# A nanobody against ferrous iron transport protein A

The target was ferrous iron transport protein A from Eubacteriales: MNHIGMLSDLGEGQKAIVSAVDYPEESMRRRLQDLGLIKGTEVICIRKSPLGDPVAYQIRGAIIALRVEDSSCIRIMYSEEM

The starting nanobody, numbered sequentially along its chain, was: QVQLVESGGGLVQAGGSLRLSCAASRSMFDILSIGWYRQAPGKQRELVADINDRGRTYYADSVKGRFTIARDNAKNTAYLQMNSLKPEDTAVYYCNALDLLSRNGLLWGQGTQVTVSS

Backbone model:
Amino acid sequence: MNHIGMLSDLGEGQKAIVSAVDYPEESMRRRLQDLGLIKGTEVICIRKSPLGDPVAYQIRGAIIALRVEDSSCIRIMYSEEM
Amino acid sequence: QVQLVESGGGLVQAGGSLRLSCAASRSMFDILSIGWYRQAPGKQRELVADINDRGRTYYADSVKGRFTIARDNAKNTAYLQMNSLKPEDTAVYYCNALDLLSRNGLLWGQGTQVTVSS
Repeated sequence: MNHIGMLSDLGEGQKAIVSAVDYPEESMRRRLQDLGLIKGTEVICIRKSPLGDPVAYQIRGAIIALRVEDSSCIRIMYSEEM
Repeated sequence: QVQLVESGGGLVQAGGSLRLSCAASRSMFDILSIGWYRQAPGKQRELVADINDRGRTYYADSVKGRFTIARDNAKNTAYLQMNSLKPEDTAVYYCNALDLLSRNGLLWGQGTQVTVSS
């Protein structure tokens, strides 16, 4: 069983699959989804700022920087290595 | 797409000072963090200083007390004041920024050479 968490919990170099976007404000939710944060999309944490916020993620080949407050609204399932 | 342009590098004697600038090509309002990395020949690029959009700063131990980072969002520019420079500070300095909700959200400048002579 894969580990479930929030995108903000993903460590540098770790991979995960987006399971839900629970952002309550509609326009930001649409913007996040347009950037590829939708169920089933793989994300990789590329770099955390030295103070822990913001964090850069690779999503569908693009590098997207997010605030922790936004990434804490995105549910993930950690990928198991096979 | 935001572009970053560094300036202020050059040759300086040990003990001297330089001020690096990093100008963003448009509003820094969505730049969540901005700072400098440096890379000396044959070494890995290392983080030197960073400032976030709330004004909190980070410094590498090797530069604490000597370097000061600041951002001026009205001028779309970040600054690195480098005092008490040492030959060990010789490197190419790269401006780096994290741009909010952009498909190219990790930005690098082209770099500026800082050379500290004894």

All structures and binding effects described here were predicted by computer, and none was measured in a laboratory.

(1) The first swap was L32Q, in CDR1, where leucine rested against the target's Pro54 and Arg67. Predicted binding was severely impaired, and the starting design remained the incumbent. Gln32 kept the contact with Pro54 but lost Arg67. A polar amide was probably a poor substitute for leucine against a proline ring and the aliphatic stem of an arginine.

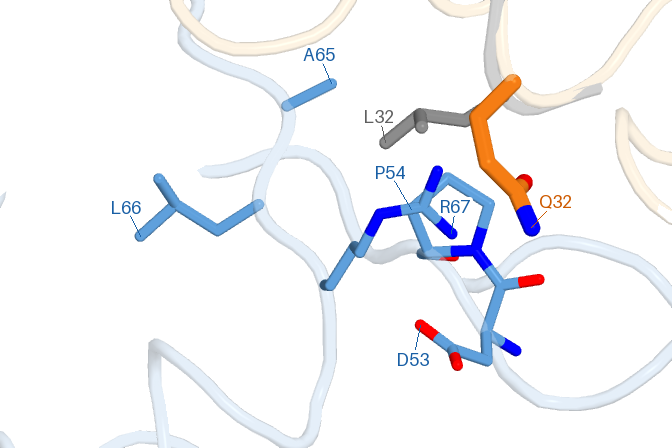
L32Q, with the old side chain in gray, the new one in orange, and target residues including Pro54 and Arg67 in blue. Here and below, any dashes link polar atoms that lie close in one sampled model; some don't hold up in repeat predictions, and the text doesn't count them.

(2) S33G removed the neighboring CDR1 side chain, which also lay against the target's Pro54. The mutant was predicted to bind worse and was set aside. Glycine only grazed the proline, while the binder's Asp50 traded contact with the target's Pro50 for a hydrogen bond to Ser49. Serine apparently filled a small but useful space.

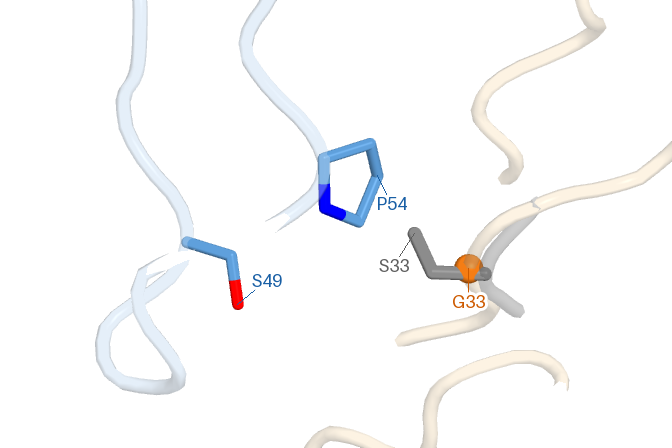
S33G beside the target's Ser49 and Pro54.

(3) N52Q+S102F altered two marginal contacts: Asn52 in CDR2 brushed the target's Leu51 and Asp53, and Ser102 in CDR3 brushed its Ile63 and Ile64. Modelling estimated that the pair greatly diminished binding, and neither swap was kept. No reliable complex emerged. Added bulk may have interfered, but the two effects could not be separated.

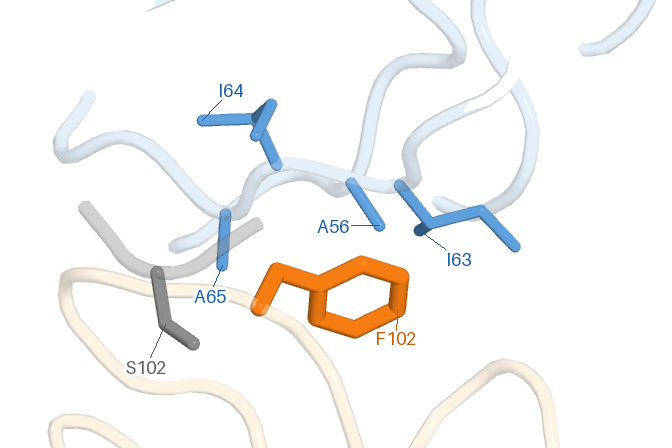
S102F laid onto the earlier design's pose, near the target's Ala56, Ile63, Ile64 and Ala65.

(4) G105L replaced a CDR3 glycine whose backbone was hydrogen-bonded to that of Ile63, in a strand of the target. Computed association was strongly disfavored relative to the incumbent, which stayed. The mutant could not be placed with confidence. Backbone pairing brings two chains close together, and probably left too little room for leucine.

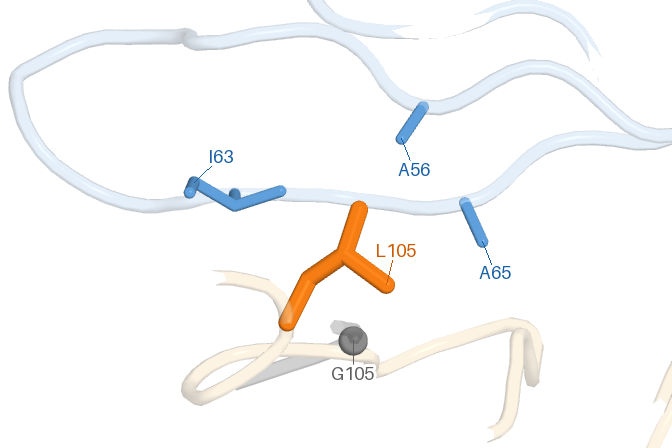
G105L laid onto the earlier design's pose, near the target's Ala56, Ile63 and Ala65.

(5) S33W+D99W replaced the serine on the target's Pro54 and a CDR3 aspartate that scarcely reached the target's Ala65. In the prediction, this mutant fell far short of the incumbent and was dropped. Its binding geometry was uncertain. An indole plausibly overfilled the space beside Pro54, although either tryptophan could have been responsible.

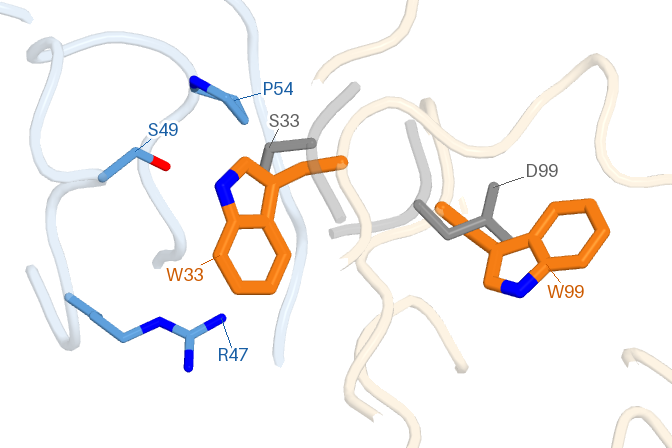
S33W+D99W with the target's Arg47, Ser49 and Pro54.

(6) S33T+Y58H changed the same serine along with Tyr58 of CDR2, which leaned on the target's Pro50. Modelled binding was badly impaired, so the incumbent stood. There was no dependable structure to interpret. Both swaps affected contacts with prolines of one target loop, which may tolerate little change in shape or polarity.

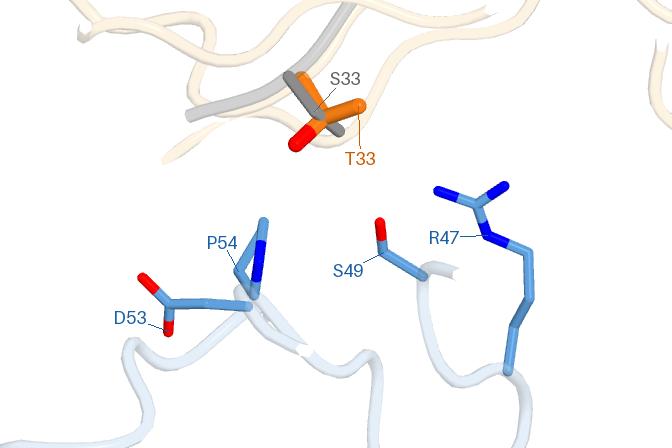
S33T with the target's Arg47, Ser49, Asp53 and Pro54.

(7) R103F replaced a CDR3 arginine that lay against the target's Leu35, Ala62 and Ile64, donated a hydrogen bond to the Asp34 backbone, and paired its own backbone with Ile63. The mutant was predicted to bind less well and was not retained. Phenylalanine preserved the pairing and the contacts with Leu35 and Ala62, but lost Asp34 and Ile64. Arginine's advantage seemed to be a long stem for packing combined with a polar tip.

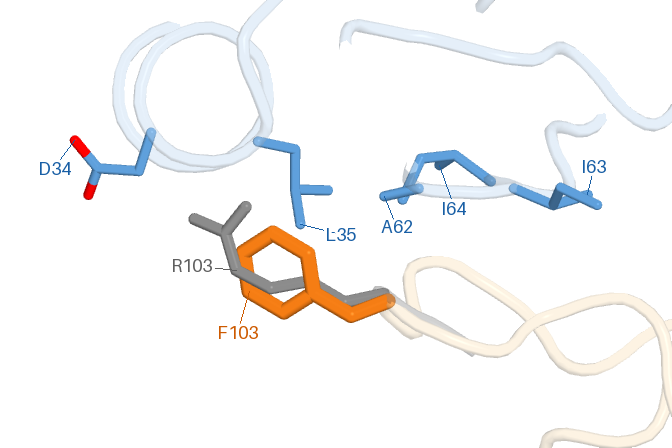
R103F among the target's Asp34, Leu35, Ala62, Ile63 and Ile64.

(8) D99S+G105L changed the aspartate near the target's Ala65 and the glycine paired with its Ile63. The calculation indicated sharply diminished binding, and both swaps were discarded. Ser99 gained a backbone hydrogen bond to Ala65 as the binder's Leu101 lost its own. Leu105 touched Ile63 but no longer paired with it, and the binder's Arg103 let go of the target's Asp34. Given the fourth mutant, the leucine was probably enough to explain the loss.

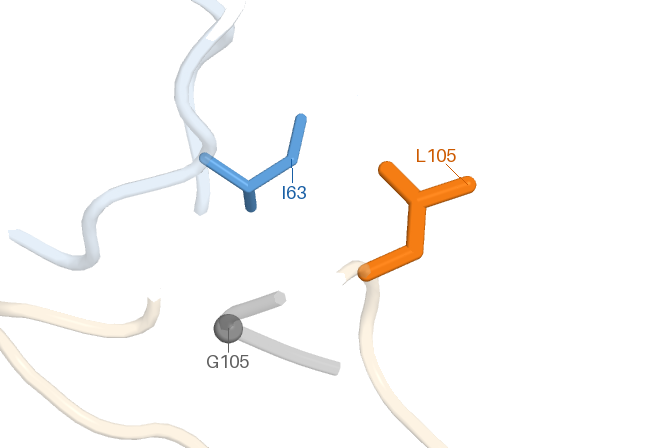
G105L beside the target's Ile63, with the old binder laid onto the new pose.

(9) D99I changed only the aspartate that skimmed the target's Ala65. Predicted association was favored over that of the starting design, and this mutant became the incumbent. Ile99 still made little contact, and the binder's Leu101 lost its backbone hydrogen bond to Ala65, so the contacts did not explain the gain. Removing a charge near a nonpolar surface, or steadying an extended CDR3 with a β-branched residue, might have helped.

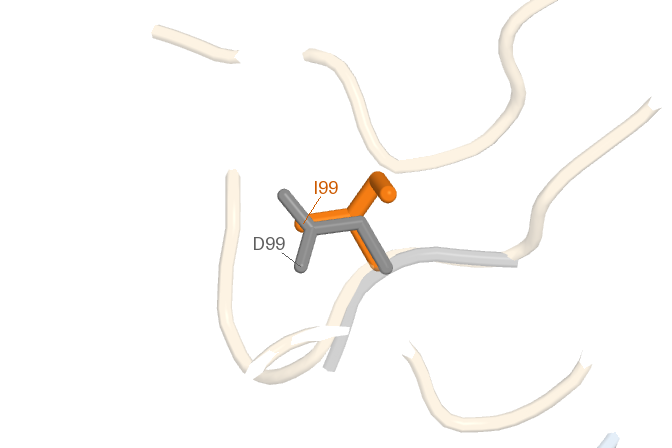
D99I, with no target residue close enough to be drawn.

(10) R54K+L98R involved two loops. Arg54 in CDR2 formed a salt bridge with the target's Glu69 while lying near its like-charged Arg67, and Leu98 in CDR3 covered the target's Pro54 and Ala65. The mutant underperformed the incumbent by a wide margin in computed binding and was rejected. No trustworthy placement was found. Burying a charge at position 98 was the likelier cause, though that swap was not tested alone.

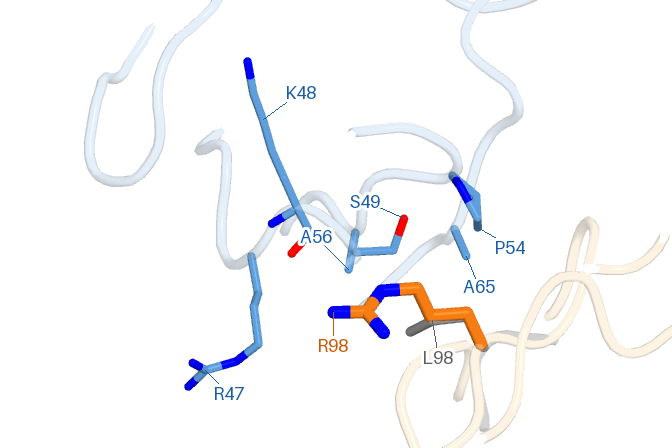
L98R with target residues including Arg47, Pro54, Ala56 and Ala65.

(11) F29D+L106M combined a swap at Phe29 in CDR1, which had no lasting target contact, with one at Leu106 in CDR3, which rested on the target's Ile63. Predicted binding improved, and both swaps joined D99I in the incumbent. Asp29 likewise made no lasting contact, while Met106 lay against the target's Arg47. The flexible methionine may have fitted better, or aspartate may have influenced CDR1 indirectly; neither could be credited separately.

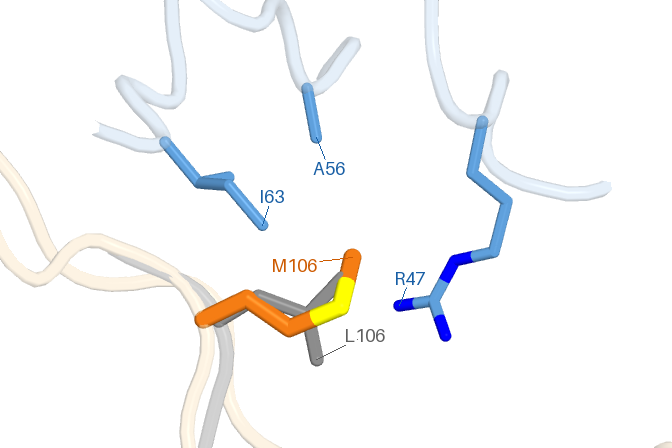
L106M with the target's Arg47, Ala56 and Ile63.

(12) D50M+T57V made CDR2 more hydrophobic where Asp50 met the target's Pro50 and Thr57 grazed its Leu51. The mutant was expected to bind about as well as the incumbent and was not adopted. Met50 reached both Pro50 and Leu51, and the binder's Asn52 and Tyr58 also settled against Leu51, while Val57 stayed peripheral. Extra packing on this part of the loop apparently brought little net benefit.

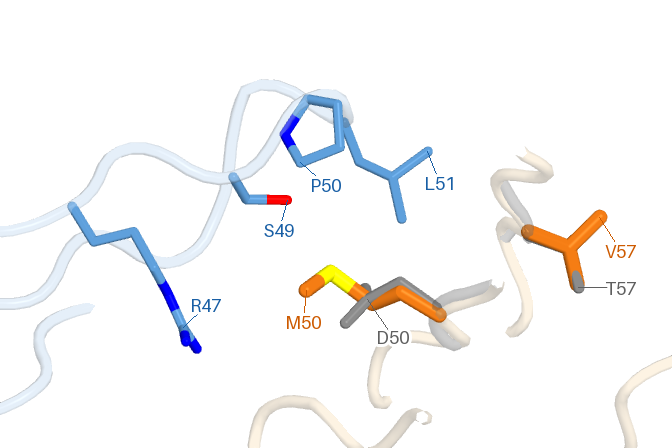
D50M+T57V with the target's Arg47, Ser49, Pro50 and Leu51.

(13) S102M lengthened a CDR3 residue that only skirted the target's Leu35, Ile63 and Ile64. The model estimated essentially no change in binding, and serine was kept. Met102 remained marginal, although the binder's Leu101 and Asn104 gained backbone hydrogen bonds to the target's Ala65 and Ile63, respectively. The side chain at 102 probably contributed little direct contact.

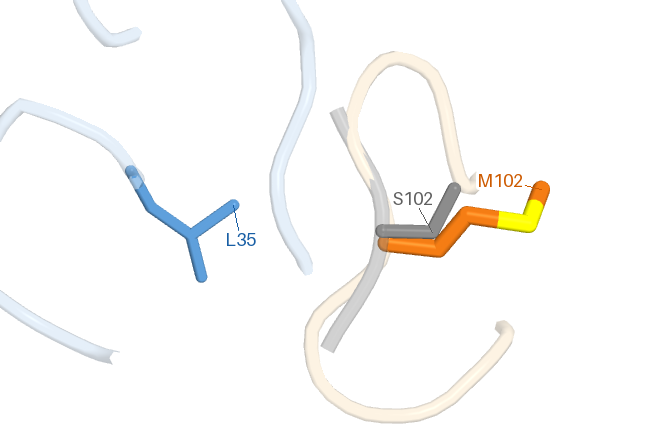
S102M near the target's Leu35.

(14) R54I removed the CDR2 arginine that bridged to the target's Glu69 close to its Arg67. Computed association was on par with that of the incumbent, which was retained. Ile54 had no persistent partner on the target. Losing an attraction and a repulsion together may have left the balance unchanged.

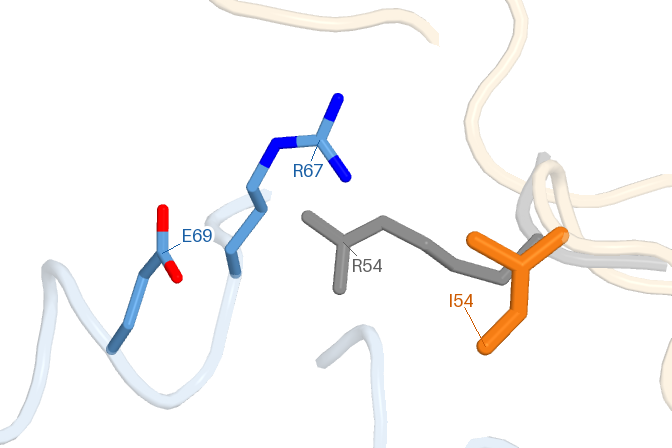
R54I with the target's Arg67 and Glu69.

(15) L32I+G105A reshaped the CDR1 leucine, by then touching the target's Pro54, Ala65, Leu66 and Arg67, and added a methyl group to the glycine paired with Ile63. This mutant trailed the incumbent in predicted binding and was left behind. Ile32 held only Pro54 and Arg67. Ala105 kept the backbone bond and met the target's Ile63, Ile64 and Ala65, but the binder's Leu98 lost Pro54. Either isoleucine's different branching or a shift caused by the methyl could have been at fault.

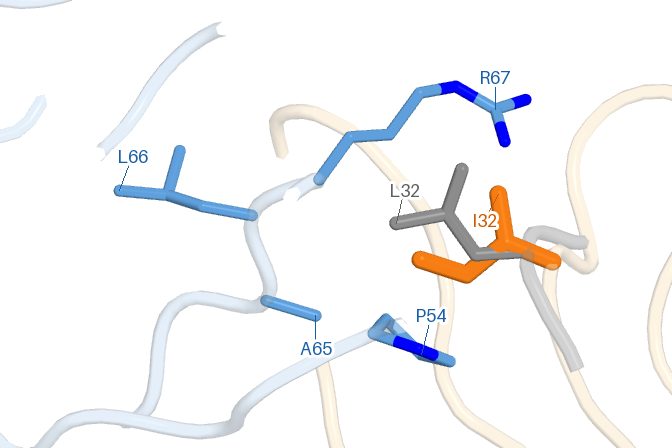
L32I with the target's Pro54, Ala65, Leu66 and Arg67.

(16) L100Y replaced a CDR3 leucine that had no consistent contact with the target. Modelled binding improved, and the swap was carried forward. Tyr100 lay against the target's Arg67 and Asp70 and formed a hydrogen bond to Asp70, while the binder's Arg103 gained one to the backbone of the target's Arg60. Tyrosine probably suited this charged patch by offering a flat ring to the arginine and a hydroxyl to the aspartate.

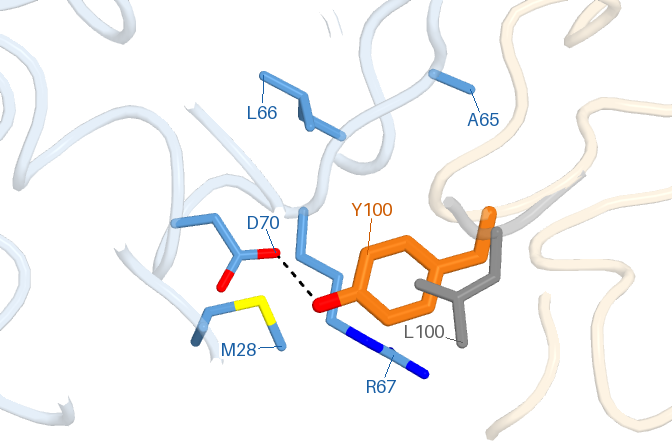
L100Y with target residues including Met28, Arg67 and Asp70.

The best design carried F29D+D99I+L100Y+L106M and was predicted to bind far better than the starting nanobody, with a confidently modelled interface. Its sequence was: QVQLVESGGGLVQAGGSLRLSCAASRSMDDILSIGWYRQAPGKQRELVADINDRGRTYYADSVKGRFTIARDNAKNTAYLQMNSLKPEDTAVYYCNALIYLSRNGMLWGQGTQVTVSS

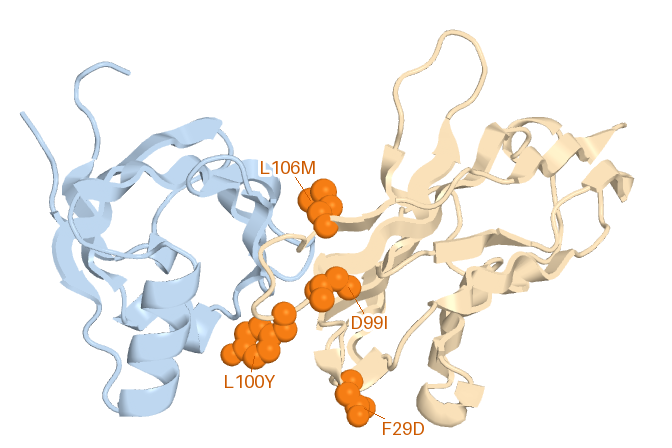
The final complex, with the target in pale blue, the binder in pale orange, and the side chains that differ from the start as orange spheres.

The predictions favored a binder whose CDR3 ran closely along the target strand containing Ile63 and Ala65. Gly105 provided backbone pairing, and Arg103 combined packing with hydrogen bonds to the target's backbone. Leu101, never varied, rested on the helix bearing Met28, Arg31 and Leu35. Isoleucine was preferred to aspartate at 99, and tyrosine to leucine at 100, facing the target's Arg67 and Asp70. Asp29 and Met106 were supported only as a pair.

Around the target's Pro54, the predictions favored keeping the binder's nonpolar Leu32 and Leu98 and its small Ser33. They argued against glutamine at 32, glycine at 33, phenylalanine at 103 and bulk at 105, and, on the weaker evidence of double mutants, against enlarging residue 33 or charging residue 98. Added hydrophobicity at binder positions 50, 54, 57 and 102 brought no predicted gain.